# Editing a minibinder against Culex salivary short D7 protein 4

The target is salivary short D7 protein 4 from Culex mosquitoes, possibly a single domain of it. The site is mostly helical and combines a nonpolar surface with a neighboring patch of charged side chains.

Target sequence: MQYLSIVFMSLFAIDLTSANGVAVSKIDEIFVGMCEKNIKPKVPAQLCQIRKLLIDVATAETKAFGDCILKEFGYFDSNGKIDKSALAKDYSEQGFIGKDAELSSMIDDCEREFGTGINSVNYLLCITMEKDFAGVLNSRKKKEGKWLPENPVCK

Starting binder, 84 residues: PSEDYRRLELFFGDPDSFDEFLRVFLRPYRRRQKRKRIRAAKANGEDVPDEDDVDELDDPDEPFTEDEIQEALELLAAVFLPDD

Predicted complex (target, then binder):
């Protein structure tokens, strides 16, 4: 059942990408190209789940991917916590000014939600739901443009 | 269901996995929005529950409202769906 669902998702993802004629997801274009090199999944569908942040499977691979993403964005401190100043500075540099208090509260609420065992995957769940984050990704994509996936398995 | 729902469901390829994915994203978001509302109400001098009680009072089986789902779908579409 799990194996069949993984194969089914891969086929649909490929079809959607081909049918629309558009680039892969913003996360694929920004995160995956830099970070998927550290991931060696045995099944191509599992890689596609990780690339989509389908994090109902907590594995060493999903945590390594999340760590890389947060480090590449500069949001992660050496203690495995979000550097709130760096997060707010990135938002400001991408045109989203005045967000410091709101972002700090969002991270505090995220840490309250997931507790002392919070990891990079948990932080990404919170950050991707922040209303301006898609705009930050768009700005970075315009500036950095080279974070395309090396392996097009999910195309 | 909205257009964003349909597009995201197709992108994820499995309706049951997509429903669970929404639950993973929506629950901490709902709690965060509740805390934010409580902080604002207390700043206005209203007599409302303590924001620390939100975790204890949250019912994991409480259905998401149509507005909560649509707001989350818009945020997720902006991050996960390809540009046209």
């Amino acid at each position: 059942m799990q194996y069949l669902s993984i194969v089914f998702m891969s086929l649909f993802a490929i079809d959607l990408t081909s049918a629309n004629g558009v680039a892969v997801s913003k996360i694929d274009e920004i995160f995956v190209g830099m970070c998927e090199k550290n991931i060696k999944p045995k099944v191509p569908a599992q890689l596609c789940q990780i690339r989509k942040l389908l994090i109902d499977v907590a594995t060493a691979e999903t945590k390594a991917f999340g760590d890389c993403i947060l480090k590449e964005f500069g949001y992660f401190d050496s203690n495995g916590k979000i550097d709130k100043s760096a997060l707010a500075k990135d938002y400001s540099e991408q045109g989203f000014i005045g967000k410091d208090a709101e972002l700090s509260s969002m991270i505090d609420d995220c840490e309250r939600e997931f507790g002392t065992g919070i990891n990079s995957v948990n932080y990404l769940l919170c950050i991707t739901m922040e209303k301006d984050f898609a705009g930050v990704l768009n700005s970075r994509k315009k500036k950095e443009g080279k974070w395309l996936p090396e392996n097009p398995v999910c195309k | 269901p909205s257009e964003d729902y349909r597009r995201l469901e197709l992108f994820f390829g499995d309706p049951d996995s997509f429903d669970e994915f929404l639950r993973v994203f929506l629950r901490p978001y709902r709690r965060r929005q509740k805390r934010k509302r409580i902080r604002a109400a207390k700043a206005n001098g209203e007599d409302v529950p303590d924001e620390d009680d939100v975790d204890e009072l949250d019912d994991p089986d409480e259905p998401f409202t149509e507005d909560e789902i649509q707001e989350a779908l818009e945020l997720l579409a902006a991050v996960f769906l390809p540009d046209d």

At the start, the binder's first helix meets target Lys52 and Leu54. Its second helix runs across target Leu125 and Met129 toward Asp109, Arg112 and Glu113, and its third lies against target Ile27, Thr128 and Ala134.

All structures, and every verdict on whether an edit helps, harms or preserves binding, are computed rather than measured. Each mutant is made from the parent sequence, meaning the best design so far, and edits are always to the binder.

## 1. Isoleucine in place of Asp55

For isoleucine in place of Asp55, the predicted binding verdict is strongly unfavorable. This loop aspartate sits near the like-charged target Glu113, so removing it looks attractive, yet the mutant cannot be placed reliably on the target. The contacts do not explain why, and Asp55 stays.

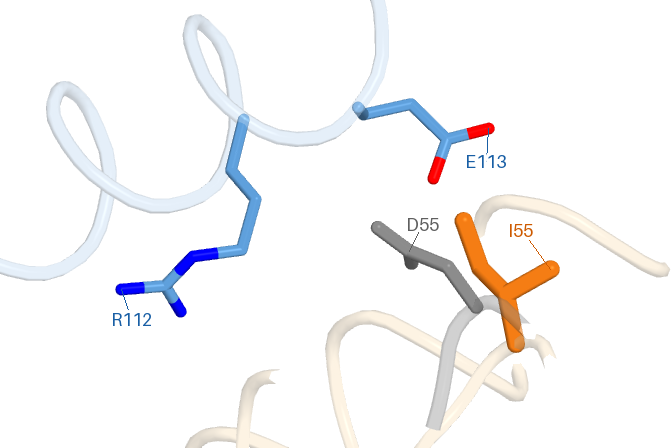
Isoleucine (orange) in place of Asp55 (gray), overlaid on the parent's pose, with target Arg112 and Glu113 in blue. The close-ups each come from a single predicted structure, whose polar contacts are dashed; the discussion ignores those that don't recur across predictions.

## 2. Leucines in place of Asp4 and Arg6

A quick pass on leucines in place of Asp4 and Arg6 suggests a large gain in predicted binding. Neither first-helix position holds a lasting contact with the target, before or after. Elsewhere, binder Phe11, Phe21 and Phe25 gain contacts with target Ser25, Leu125 and Thr128, respectively. The leucines may stabilize the fold that presents these rings, though their contributions cannot be separated. Both enter the parent sequence.

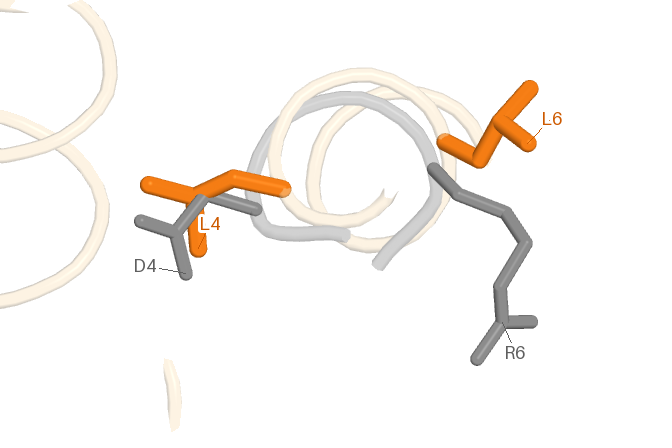
Leucines in place of Asp4 and Arg6, with no target residue near enough to draw.

## 3. Alanine in place of Pro28

Judged against the parent sequence, the mutant with alanine in place of Pro28 has a firmer predicted hold. Proline touches target Glu113 and Met129, while alanine keeps only Glu113. However, binder Val24 now meets target Phe114, and binder Arg32 hydrogen-bonds to the target backbone at Glu102 and Ser105. Proline interrupts helical hydrogen bonding, so alanine plausibly lets the second helix settle better along the site. The edit is carried forward.

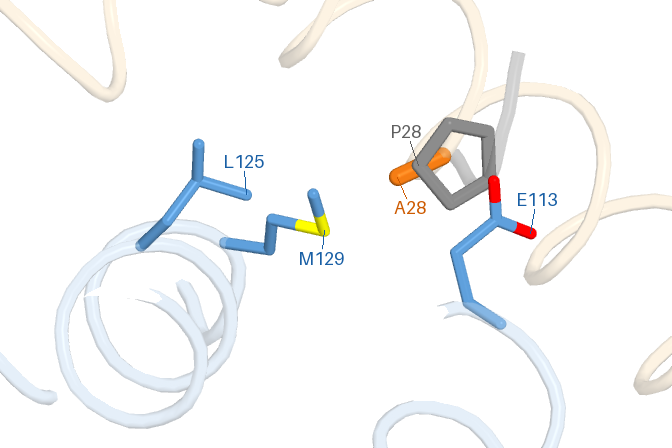
Alanine in place of Pro28, with target Glu113, Leu125 and Met129.

## 4. Arginine in place of Val79

With arginine in place of Val79, affinity is estimated to be far below that of the parent sequence. This third-helix valine nestles among target Ile27, Thr128, Ala134 and Leu137. Arginine loses the last two, and binder Arg32 also lets go of target Glu102. A long, charged side chain probably suits this largely nonpolar pocket poorly, and the edit is dropped.

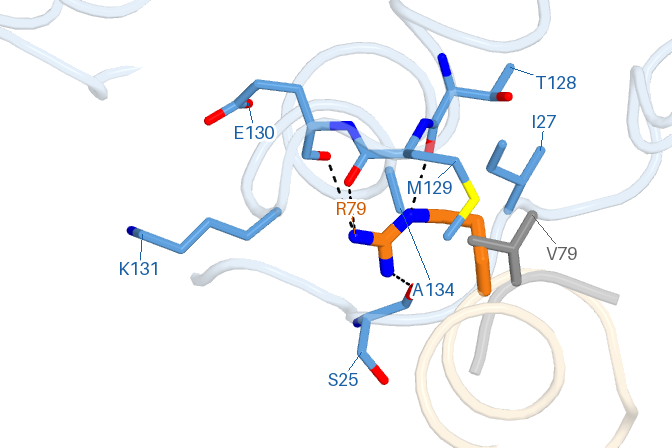
Arginine in place of Val79, with the parent overlaid on the new pose, near target Ile27, Thr128 and Ala134.

## 5. Methionine in place of Phe21, tryptophan in place of Pro82

Methionine in place of Phe21 with tryptophan in place of Pro82 is expected to leave binding about as tight. In the second helix, methionine keeps the ring's contact with target Leu125 but loses Ile55. In the tail, tryptophan trades proline's contact with target Ala23 for a graze of Val24. A flexible nonpolar side chain may be enough at position 21, but neither edit is kept.

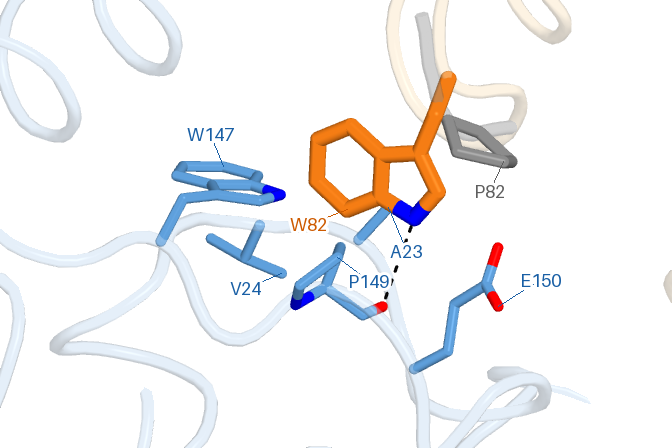
Tryptophan in place of Pro82, with target Ala23, Val24 and Trp147.

## 6. Histidine in place of Leu76

Applied to the parent sequence, histidine in place of Leu76 is predicted to disfavor binding. Leucine only brushes target Thr128, and histidine only brushes target Leu54. Binder Ser17 gains a hydrogen bond to target Gln49, but binder Val24 leaves target Phe114 and binder Arg32 loses its bonds to the target backbone. The leucine may help seat the binder's helices against each other, and it stays.

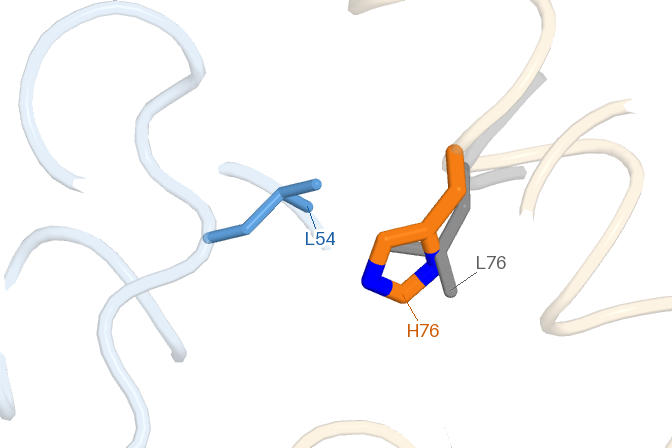
Histidine in place of Leu76, with the parent overlaid on the new pose, near target Leu54.

## 7. Leucine in place of Val79

Looking at leucine in place of Val79, the computed verdict is strongly unfavorable. Leucine retains target Thr128 and Ala134 but loses Ile27 and Leu137. The binder shifts, and its second helix gives up contacts with target Ile55 and Phe114. Since arginine also fares badly, the pocket seems to select for valine's compact shape, and nonpolar character alone is not enough. Valine stays.

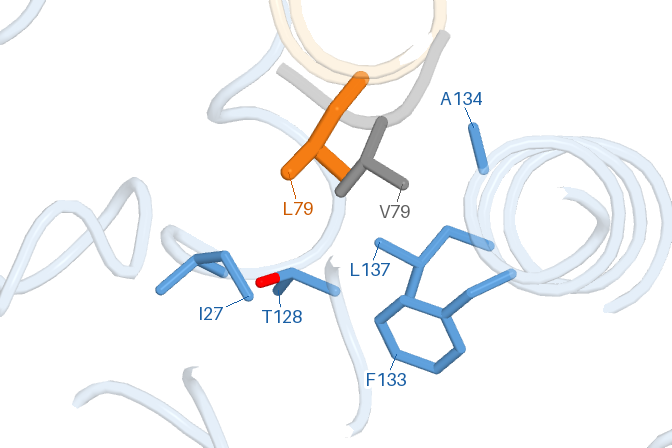
Leucine in place of Val79, with target Ile27, Thr128, Ala134 and Leu137.

## 8. Lysine in place of Ser17, phenylalanine in place of Tyr29

On a quick pass, lysine in place of Ser17 with phenylalanine in place of Tyr29 seems neutral for predicted binding. Where serine hardly reaches target Asp56, lysine forms a salt bridge with it and rests against target Ile55. Phenylalanine preserves tyrosine's contact with target Met129, suggesting the hydroxyl is dispensable. The new bridge may only repay the cost of shedding water. The parent sequence is unchanged.

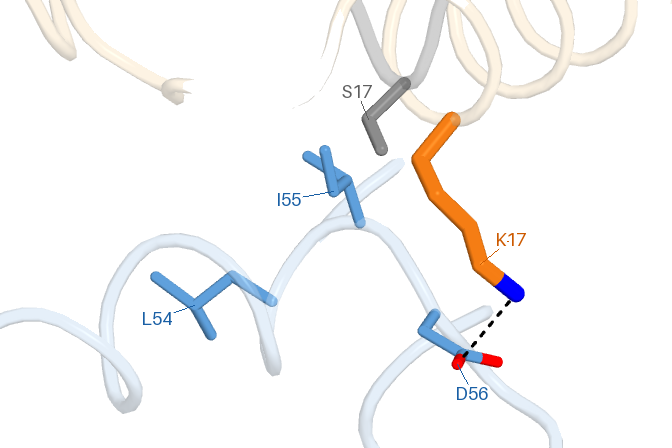
Lysine in place of Ser17, with target Leu54, Ile55 and Asp56.

## 9. Phenylalanine in place of Ala78, tyrosine in place of Phe80

Against the parent sequence, phenylalanine in place of Ala78 with tyrosine in place of Phe80 gives a much looser modelled hold. Position 78 loses its backbone hydrogen bond to target Lys26 and merely skims target Val24. Tyrosine leaves target Leu53 for Lys52, bonding to its backbone, and the binder shifts. Added bulk may unseat the third helix, but neither edit is isolated. Both are discarded.

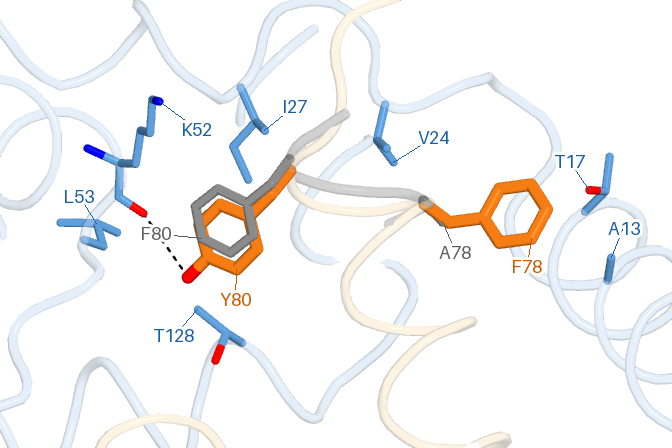
Phenylalanine in place of Ala78 and tyrosine in place of Phe80, with the parent overlaid on the new pose, near target Val24, Lys52 and Leu53.

## 10. Leucine in place of Arg27

With leucine in place of Arg27, estimated affinity is close to that of the parent sequence. Arginine makes only glancing contact with target Glu113, and leucine has no consistent partner. Binder Asp83 gains a hydrogen bond to target Asn138 without evident benefit. This second-helix position appears peripheral, and the edit is not kept.

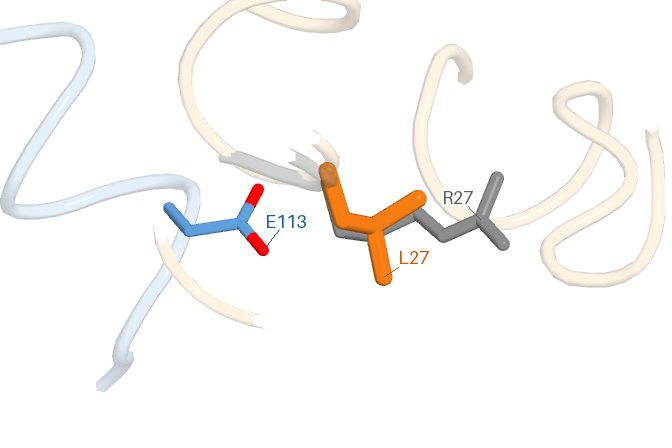
Leucine in place of Arg27, with target Glu113.

## 11. Tryptophan in place of Phe80

Tryptophan in place of Phe80 probably leaves binding just as tight, according to the prediction. The larger ring keeps the contact with target Leu53 and adds a hydrogen bond to target Thr128. There seems to be room for it, although the bond may simply replace one to water. Phe80 stays.

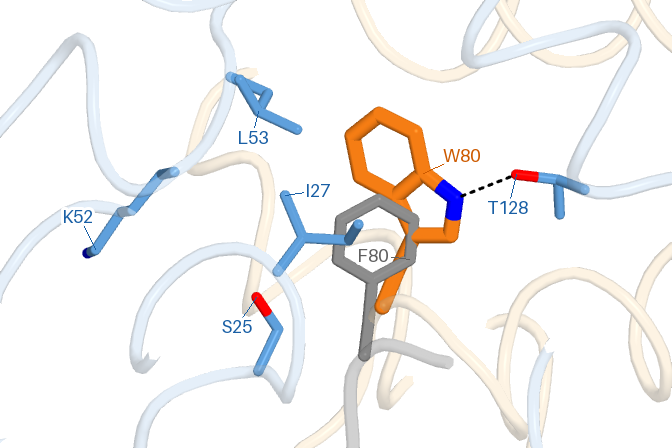
Tryptophan in place of Phe80, with target Ile27, Leu53 and Thr128.

## 12. Histidine in place of Leu75, glycine in place of Leu81

Applied together, histidine in place of Leu75 and glycine in place of Leu81 strongly disfavor computed binding. In the parent sequence, Leu75 lies against target Met129 and Lys131, while Leu81 just grazes target Lys26. The mutant has no dependable bound arrangement. A more polar residue beside the methionine or a floppier tail could be responsible, and neither edit is retained.

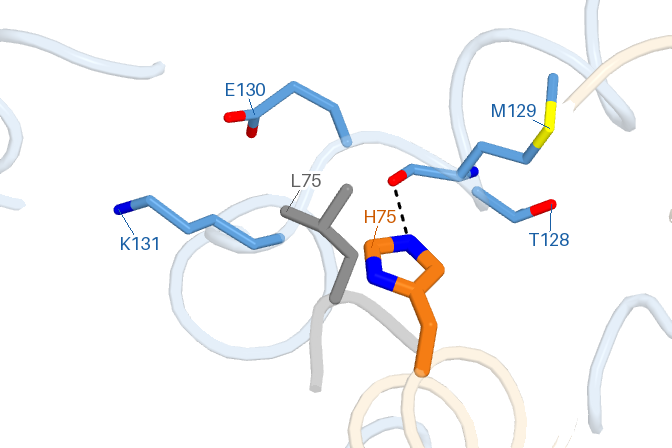
Histidine in place of Leu75, with target Thr128, Met129, Glu130 and Lys131.

## 13. Asparagine in place of Arg31

For asparagine in place of Arg31, the predicted verdict is neutral. The salt bridge to target Glu113 becomes a hydrogen bond, and binder Ala28 gains contacts with target Phe114 and Met129. An uncharged polar partner seems sufficient at this point on the second helix. The parent sequence keeps arginine.

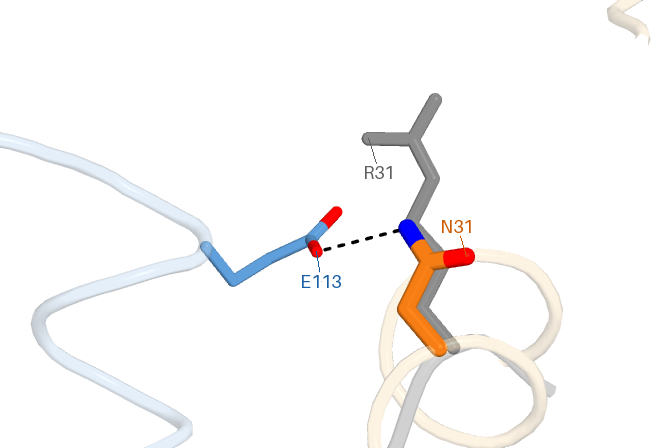
Asparagine in place of Arg31, with target Glu113.

## 14. Leucines in place of Tyr29 and Arg32

A quick pass on leucines in place of Tyr29 and Arg32 points to a large loss of predicted binding. Tyr29 ordinarily leans on target Met129. Arg32 forms salt bridges with target Glu102 and Asp109, hydrogen-bonds to Ser105 and lies along Met106. The mutant yields no trustworthy placement. Leucine cannot reproduce arginine's polar network, which is a likely cause, though losing the ring may also matter. Both edits are dropped.

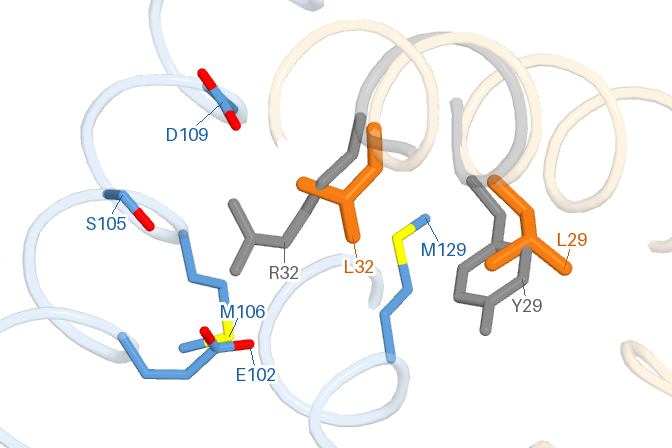
Leucines in place of Tyr29 and Arg32, overlaid on the parent's pose, with target Glu102, Ser105, Asp109 and Met129.

## 15. Tyrosine in place of Asp14

Compared with the parent sequence, the mutant with tyrosine in place of Asp14 has a looser predicted hold. The loop aspartate lightly touches target Lys52, whereas tyrosine finds no lasting partner. The binder shifts so that its Arg7 pairs with target Asp28, but its Phe11, Phe21 and Val79 lose target Ser25, Ile55 and Ile27, respectively. Aspartate may help shape the turn between the helices, and it stays.

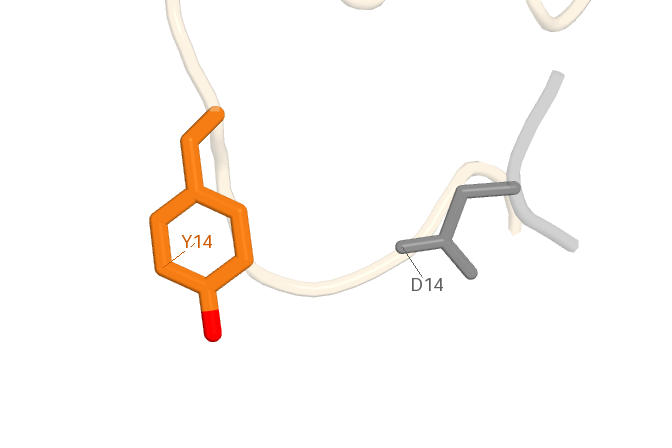
Tyrosine in place of Asp14, with the parent overlaid on the new pose and no target residue near enough to draw.

## 16. Methionine in place of Phe11

With methionine in place of Phe11, affinity is estimated to be lower than that of the parent sequence. The first-helix ring rests on target Ser25, while methionine only skims target Ala45 and Gln49. The pose shifts, and binder Pro82 loses target Ala23. A rigid ring may brace this end of the interface better than a flexible chain. Phe11 is retained.

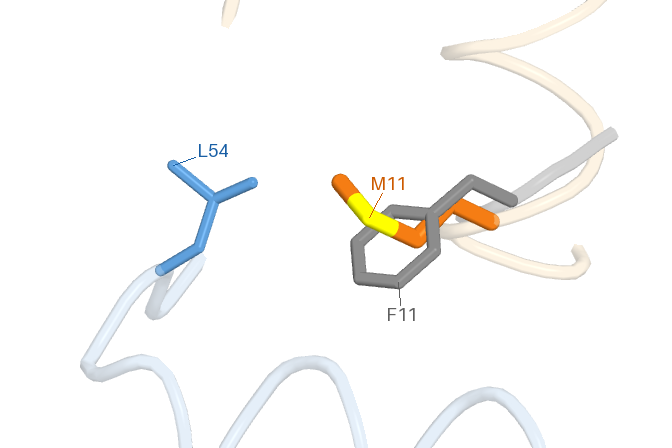
Methionine in place of Phe11, with the parent overlaid on the new pose, near target Leu54.

## 17. Isoleucine in place of Phe25, tyrosine in place of Val79

Isoleucine in place of Phe25 with tyrosine in place of Val79 is expected to leave binding far weaker. In the parent sequence, Phe25 covers target Leu125, Thr128 and Met129, next to the pocket holding binder Val79. No convincing complex emerges for the mutant. An oversized tyrosine would fit the earlier results at position 79, but the lost phenylalanine may contribute too. Neither edit is kept.

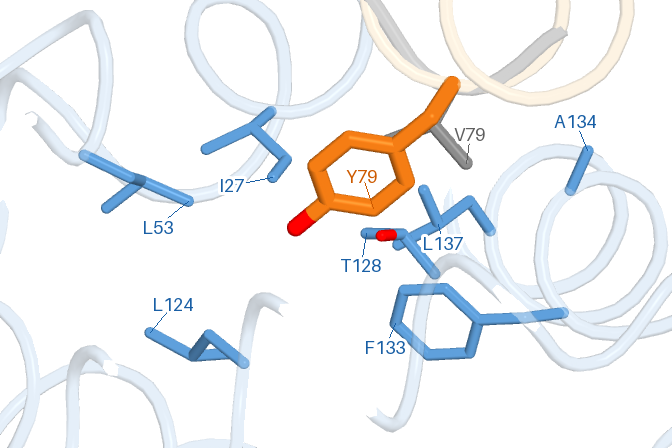
Tyrosine in place of Val79, overlaid on the parent's pose, with target Ile27, Thr128, Ala134 and Leu137.

## 18. Lysine in place of Phe25, alanine in place of Leu75

Applied to the parent sequence, lysine in place of Phe25 with alanine in place of Leu75 strongly disfavors modelled binding. Lysine still touches target Met129 and hydrogen-bonds to target Thr128 and the Leu125 backbone. Alanine loses leucine's contacts with target Met129 and Lys131, and the binder adopts a different pose. The polar bonds apparently cannot make up for the combined loss of nonpolar surface. Both edits are discarded.

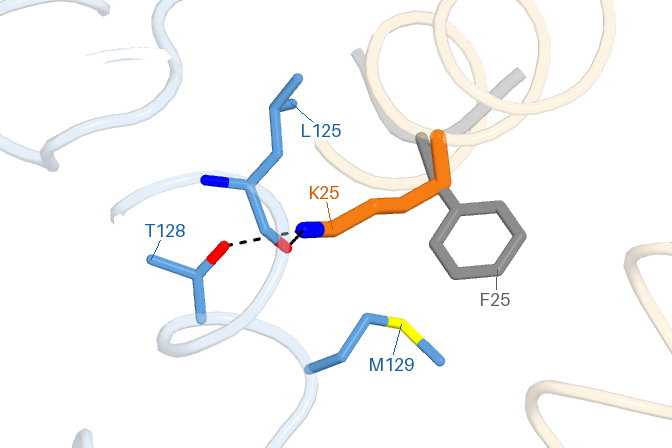
Lysine in place of Phe25, with the parent overlaid on the new pose, near target Leu125, Thr128 and Met129.

## 19. Glycine in place of Ala28, phenylalanine in place of Leu81

Looking at glycine in place of Ala28 with phenylalanine in place of Leu81, the computed verdict is strongly unfavorable. Beforehand, Ala28 meets target Glu113 and Leu81 brushes target Lys26. Afterward, the binder's position is too uncertain to assign contacts. Glycine, like proline, tends to destabilize helices, although the tail edit cannot be ruled out. Neither is carried forward.

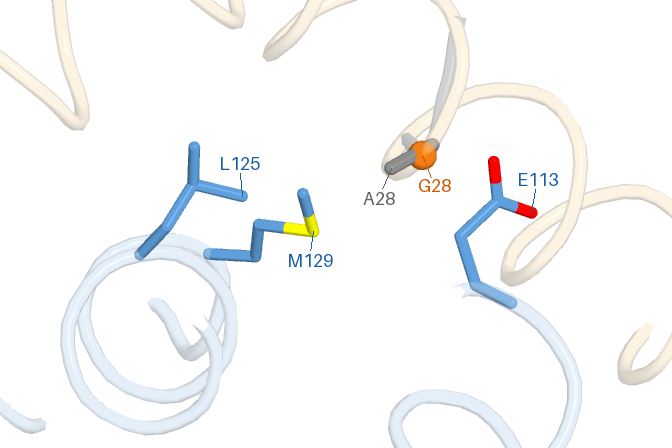
Glycine in place of Ala28, overlaid on the parent's pose, with target Glu113, Leu125 and Met129.

## The resulting design and what the target favors

The best design is mutant 3, with leucines in place of Asp4 and Arg6 and alanine in place of Pro28. It is predicted to bind far better than the start, and its interface is modelled with confidence.

Final sequence: PSELYLRLELFFGDPDSFDEFLRVFLRAYRRRQKRKRIRAAKANGEDVPDEDDVDELDDPDEPFTEDEIQEALELLAAVFLPDD

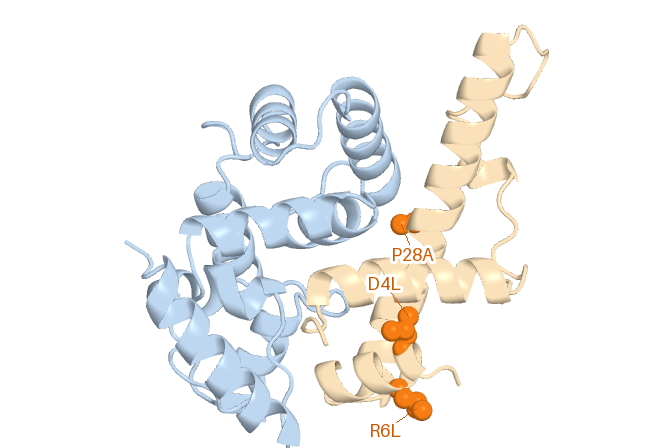
The final complex, with the target pale blue, the binder pale orange and the side chains that differ from the start as orange spheres.

The predictions favor a nonpolar center, with binder Phe25, Leu75 and an aromatic ring at position 29 gathered around target Met129. Beside it, they favor a compact valine at binder position 79 among target Ile27, Thr128, Ala134 and Leu137, and aromatic rings at binder positions 11 and 80. Toward the charged patch, binder Arg32 appears to anchor a network with target Glu102, Ser105 and Asp109, while binder position 31 accepts either arginine or asparagine.

The predicted gains seem to come from supporting this surface, through helix-friendly alanine at binder position 28 and the leucine pair outside the interface. Extra hydrogen bonds or salt bridges do not reliably help. The predictions argue against enlarging binder Val79 and against replacing binder Asp14, Asp55 or Leu76 just because their contacts look weak or unfavorable. On the less certain evidence of paired edits, they also argue against polar side chains in the nonpolar center, bulk at binder position 78 and glycine in the second helix.